The starting design was an 84-residue minibinder directed at a putative restriction endonuclease domain-containing protein from Nostocales. Every structure and effect on binding described here is a model's prediction, plausible but never measured.

Target sequence: MARKHSLRSAKPITIPATGSEPEPDVAIVQPLRTIYRTRHPYPENVFLIIEYSNTSLNKDLDPKKKAYAVAGILEYWVVDLQNHVLKVFRNPVNGSYTDEVTLVDGEISPVSFPEIKISVKRLLT

Starting binder sequence: NIFKIMFSMLVFLVKLANKGGVEIYIYDFPGGGELMAEVLDKVLEKVKGKEVTEKELEEIVESIQKEVEPEFEKEKKKKKKKKQ

Co-folded model of the target and the binder:
């Protein structure tokens, strides 16, 4: 009954360069298991961060987008529940994501797992 | 409705976890992070060592969400009363 799987929830990412510990809604990371009992994932351990947004986003000034790009987080998704779009940010270079797309339908796979496809429309509905 | 929002994300996360080579953390997914983590763990245990189709996976996720929904709504009402 008493499982340690509760540690799966409420675990931030540690960004040592700035000393910040953002708390993404969903983080998909390297499976370092017991190491994560003594420290949180670093940016190099992260394959994908997903955030849900239920309020307007400033499309030019998303502070999480900037922070993740500066940290080198490979891929960042925003599920925009207000506007019903999936925003996808990839390829961080010099503190900015150089690949940015906005999707309303079709399929998507994380860069790190191209064989795993999901319907964008199903994510948004 | 938190359960509708969770459903598609859960299916996606299970597919990732079944592929292997990842660990998944859920912090505060629209007020339901603990719920989502609980459902994810239960689905993974149920499909452990099995080959399931996408349709079967969706049915399992839906069934487990319905299994935990009464407990979640009960705890939500308790928290609402305490905050008054």

The binder's first helix laid M9, F12, L13 and L16 against a hydrophobic surface that included the target's I28, L48, I50, W77 and I116. A short binder strand followed, and the backbone of E23, Y25 and the adjoining loop residue Y27 paired with the target's V29, A27 and D25, respectively. The second and third helices added salt bridges to the target's R8 and R122.

## Variant 1: L16A

Replacing L16 in the first helix with alanine had a negative predicted effect. Leucine had rested against the target's I28, F113 and I116, whereas alanine only grazed I116. A methyl group was probably too small to fill this hydrophobic site, and the starting design remained the current lead.

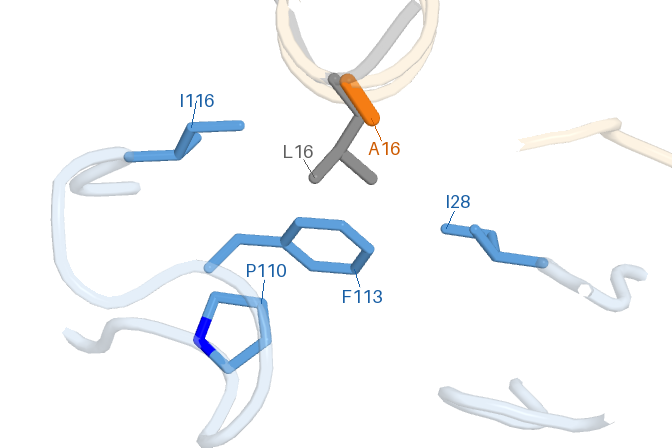
L16A beside target I28, F113 and I116, with the old side chain gray, the new one orange and target residues blue. Only one of the repeated predictions is pictured each time, with dashes for its possible hydrogen bonds; only those that persist from model to model count as bonds in the text.

## Variant 2: Y25F

Y25F, in the binder's strand, was neutral in its predicted effect and was not kept. Phenylalanine lost tyrosine's contact with the target's R8 but retained K11, V29, Y36, P41 and the backbone pairing with A27. The hydroxyl therefore seemed dispensable.

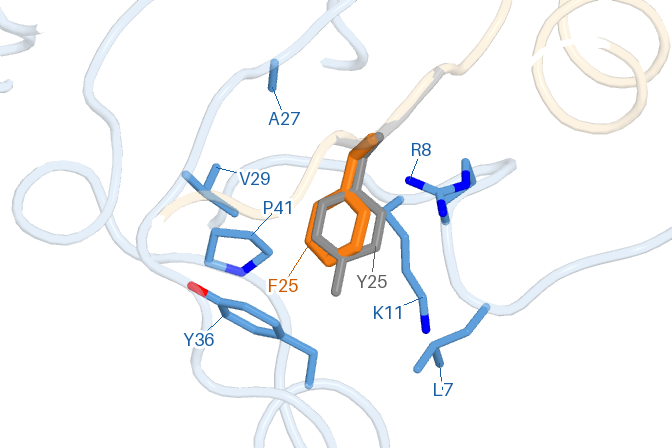
Y25F among target R8, K11, A27, V29, Y36 and P41.

## Variant 3: Y25H

With histidine at the same position, the predicted effect was again negligible, and the lead stood. The smaller, more polar ring gave up the target's R8, K11 and P41 and reached S9, while V29, Y36 and the pairing with A27 persisted. Position 25 appeared tolerant, perhaps because its backbone hydrogen bonding did not require a particular side chain.

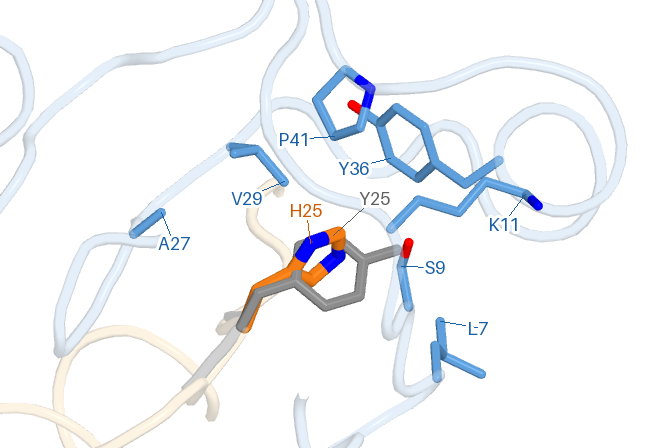
Y25H with target S9, K11, A27, V29, Y36 and P41.

## Variant 4: K15Q, G21I, Y27W

Together, K15Q in the first helix and the loop substitutions G21I and Y27W had a negative predicted effect and were discarded. Glutamine still touched the target's I116 but lacked lysine's hydrogen bond to the K117 backbone. Isoleucine, like glycine, made only marginal contact, and tryptophan preserved tyrosine's interactions while adding the target's K11. The lost bond, or a branched residue in place of flexible glycine, could have been responsible.

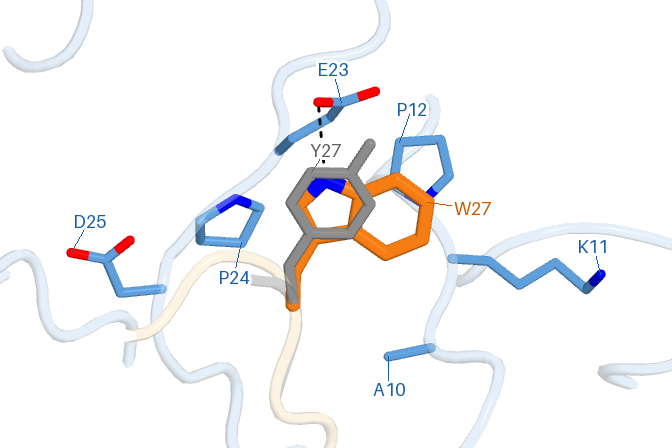
Y27W near target A10, K11, E23 and D25.

## Variant 5: L16N, G21N, F29Y

The predicted effect of combining L16N with the loop substitutions G21N and F29Y was strongly negative, leaving the lead unchanged. The binder could no longer be placed reliably, so the new contacts were unknown. Previously, G21 had skirted the target's P31 and F29 had leaned on its Y52. A polar amide in the hydrophobic site of binder L16 was a plausible cause, consistent with L16A, but was not tested alone.

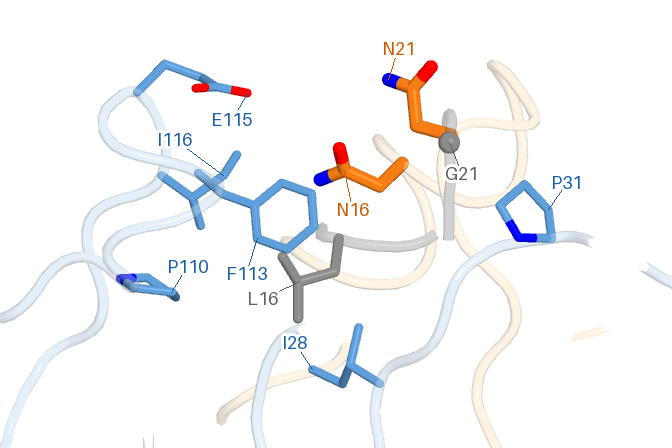
L16N and G21N with target I28, P31, F113 and I116.

## Variant 6: S8T

S8T, in the first helix, had a positive predicted effect and became the current lead. Threonine kept serine's hydrogen bond to the backbone of the target's R122 and its contacts with R122 and L123, and it also reached I118. The added methyl group probably filled a little hydrophobic space without sacrificing the hydroxyl.

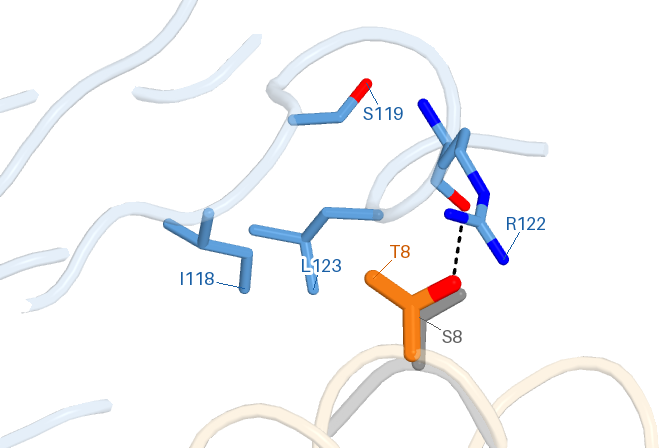
S8T beside target I118, R122 and L123.

## Variant 7: F7Y, E34D, E75S

One substitution in each helix, F7Y, E34D and E75S, produced a strongly negative predicted effect, and none was retained. F7 and E34 had merely brushed the target's R122 and H5, and none of the new residues contacted the target consistently. Elsewhere, binder I24 and L40 lost the target's R8, and binder Y25 lost Y36. These shifts did not readily explain so large an effect.

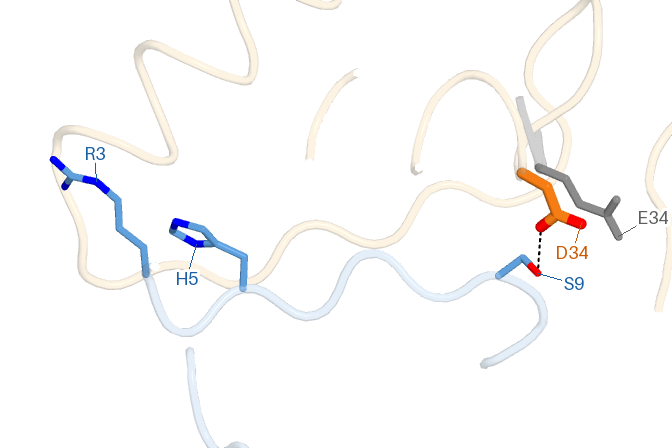
E34D near target R3, H5 and S9.

## Variant 8: E23K, Y27K, F29W

For E23K in the strand, with Y27K and F29W in the following loop, the predicted effect was negative, so the S8T lead stayed. Binder E23 had hydrogen-bonded to the backbone of the target's R33; lysine lost that bond and placed a positive charge near the arginine. Binder K27 lost tyrosine's hydrogen bond to the target's K11 backbone, and W29 touched D25 instead of Y52. Charge repulsion may have contributed, although it was not isolated.

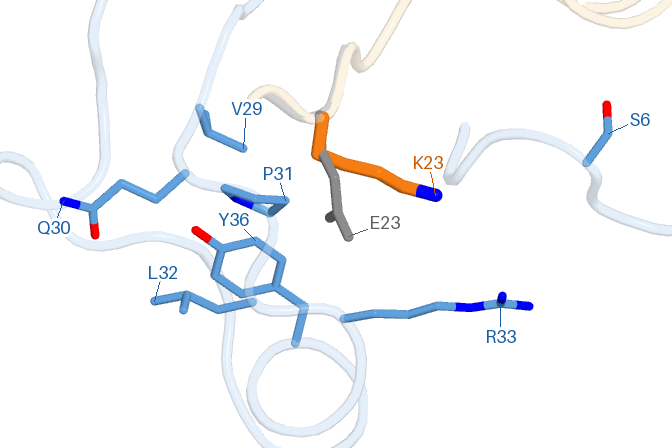
E23K with target V29, P31, R33 and Y36.

## Variant 9: Y27N, D28K, E34D

The loop substitutions Y27N and D28K, with E34D in the second helix, had an essentially neutral predicted effect and were not adopted. Asparagine lost tyrosine's contacts with the target's A10 and P12 but hydrogen-bonded to the K11 and P24 backbones. Binder K28 formed a backbone bond with the target's D25, which aspartate had only grazed, and D34 stayed peripheral. These gains may have offset losses such as the salt bridge from binder K19 to the target's E115.

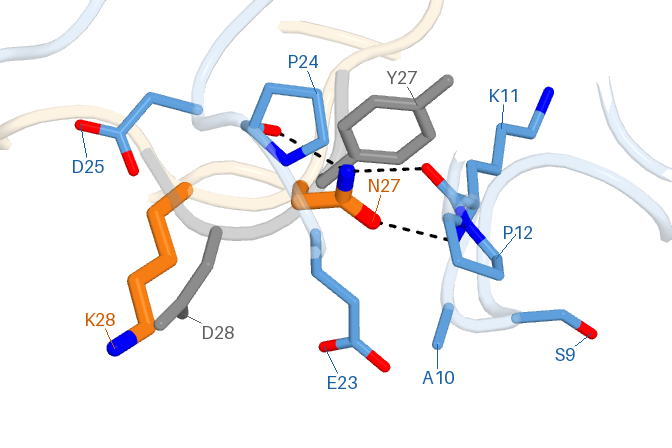
Y27N and D28K near target K11, E23, P24 and D25.

## Variant 10: M9L

In the first helix, M9L had a negative predicted effect and was rejected. Methionine had touched the target's I50 and Y52, while leucine reached only Y52. Both are hydrophobic, so the difference probably lay in the reach of methionine's longer, unbranched chain.

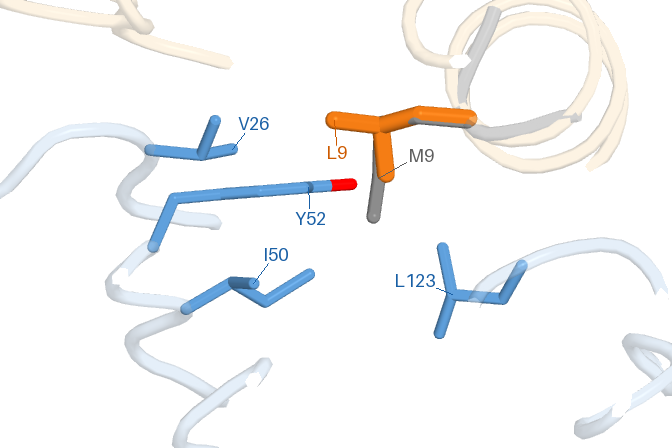
M9L beside target V26, I50, Y52 and L123.

## Variant 11: L16F, E23F, I24L

A large negative predicted effect followed from L16F in the first helix with E23F and I24L in the strand, and the lead was unchanged. Binder F16 kept leucine's partners and added the target's P110, while F23 lost glutamate's bond to the R33 backbone. Binder L24 bonded to the target's S6 backbone rather than R8, and the second helix lost its hold on R8, including the salt bridge from binder D41. The bulkier residues may have rearranged this region, but no single one could be blamed.

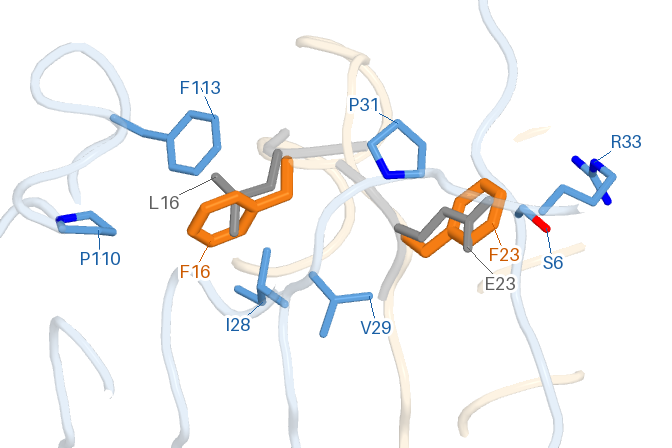
E23F and L16F with target I28, P31, R33, P110 and F113.

## Variant 12: Y25L, Y27N, F29N

Y25L in the strand, with Y27N and F29N in the following loop, gave a positive predicted effect, and all three entered the current lead alongside S8T. Leucine lost the target's L7, R8 and Y36 but kept K11, V29, P41 and the pairing with A27. Binder N27 shed most of tyrosine's packing yet stayed hydrogen-bonded to the target's K11 and D25. Binder N29 exchanged phenylalanine's contact with Y52 for a hydrogen bond to D25. Small amides may have suited this polar stretch, although the credit belonged to the set.

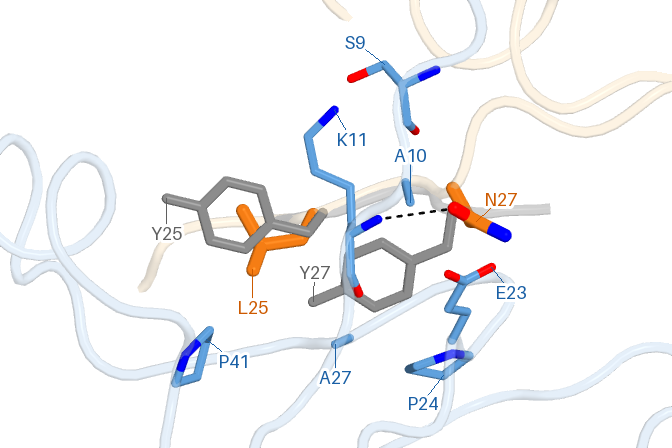
Y25L and Y27N near target K11, E23, P24, A27 and P41.

## Variant 13: M9L, I24V, M36Q

The new lead was next given M9L, I24V in the strand and M36Q in the second helix; the predicted effect was strongly negative, and all were dropped. Leucine again missed the target's I50, valine preserved isoleucine's contact with I28, and glutamine lost methionine's slight contact with Y52. The loss of I50 echoed variant 10 but might not explain the whole decline.

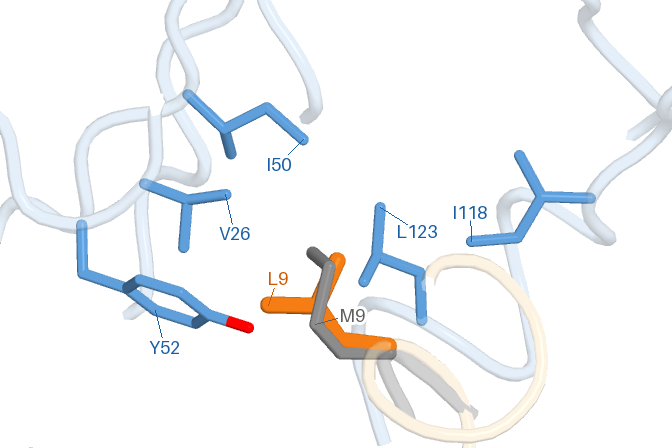
M9L with target I50, Y52, I118 and L123.

## Variant 14: M9L

Alone in this lead, M9L again had a negative predicted effect and was set aside. Of methionine's target partners I50, Y52 and L123, only Y52 remained, and binder I24 lost the target's I28. The milder decline suggested that the other substitutions had contributed in variant 13.

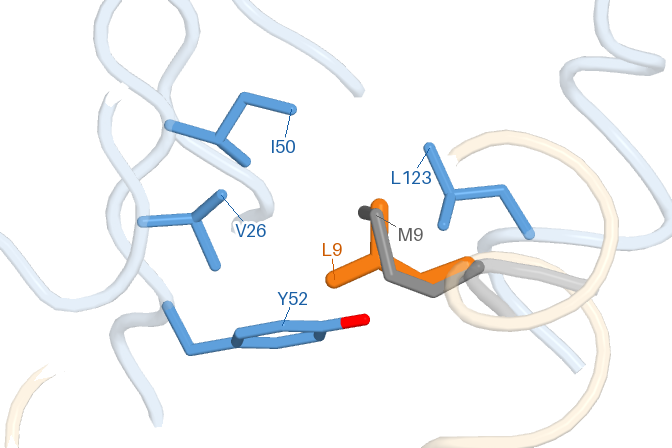
M9L near target V26, I50, Y52 and L123.

## Variant 15: N1S

At the binder's N-terminus, N1S had no appreciable predicted effect and was not carried forward. Neither asparagine nor serine engaged the target consistently, which probably explained the indifference.

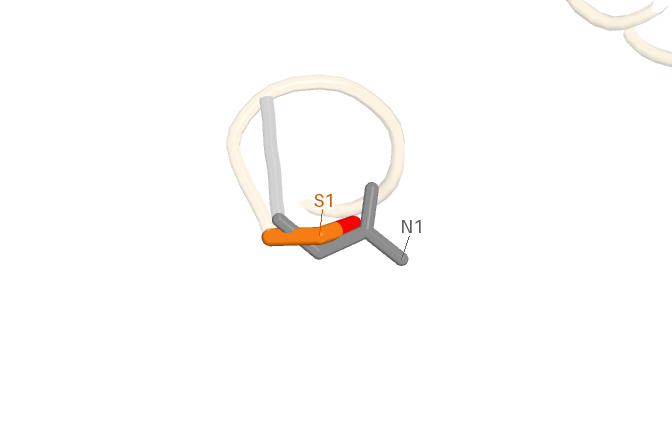
N1S, with no target residue close enough to be drawn.

## Variant 16: M36Q

The predicted effect of M36Q alone was negative, and methionine was retained. Glutamine hydrogen-bonded to the target's Y52, which methionine had only brushed, while binder D28 lost its packing against the target's S9. The contacts offered no clear explanation; methionine may have supported the binder's own hydrophobic core.

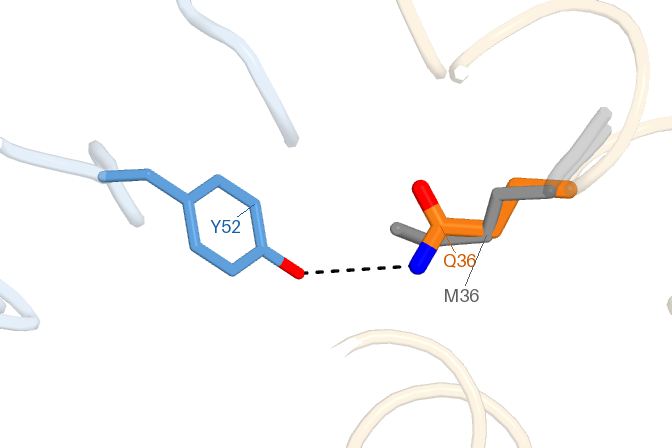
M36Q beside target Y52.

## Variant 17: M9L, D28K, P30R

Combining M9L with the loop substitutions D28K and P30R had a negative predicted effect, and the lead held. Binder K28 kept aspartate's backbone bond with the target's S9 and added L7 and R8. Where proline had made no lasting contact, R30 formed a salt bridge with the target's D25 and a hydrogen bond to the Y52 backbone. Leucine, however, again lost I50 and L123, and the new contacts apparently did not compensate.

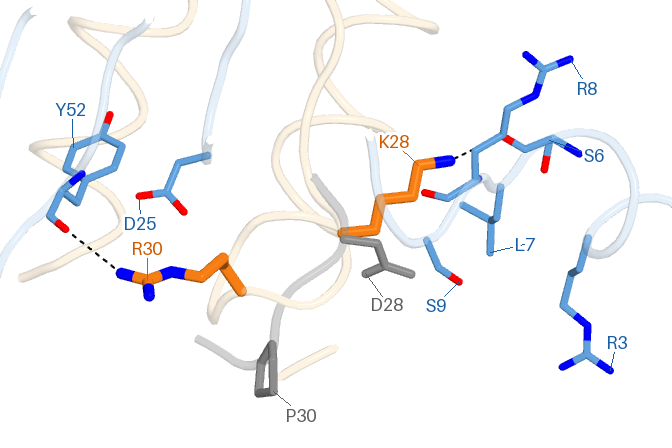
D28K and P30R with target L7, R8, S9, D25 and Y52.

## The resulting design and its interface

The best design was variant 12, carrying S8T, Y25L, Y27N and F29N. Its interface was modelled with confidence, and the predicted effect relative to the start was strongly positive.

Final binder sequence: NIFKIMFTMLVFLVKLANKGGVEILINDNPGGGELMAEVLDKVLEKVKGKEVTEKELEEIVESIQKEVEPEFEKEKKKKKKKKQ

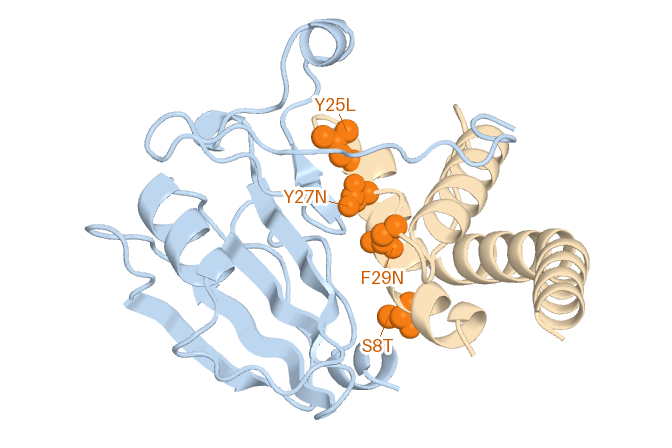
The final complex, with the target pale blue, the binder pale orange and side chains that differ from the start as orange spheres.

The predictions favored a well-fitted hydrophobic face on the binder's first helix: threonine at position 8 for the target's I118 and R122 backbone, methionine at 9 to reach I50, and leucine at 16 against I28, F113 and I116. Binder F12, L13 and V22 completed this surface, and K19 and E58 formed salt bridges with the target's E115 and R122, though none of these was varied.

Along the target's D25 to V29, the predictions favored continued backbone pairing, with glutamate kept at binder position 23, some freedom at 25, and asparagines at 27 and 29 when combined with L25. They argued against L16A, M9L and M36Q and, less certainly because these were tested only in combination, against a polar or bulky residue at 16 or a positive charge beside the target's R33.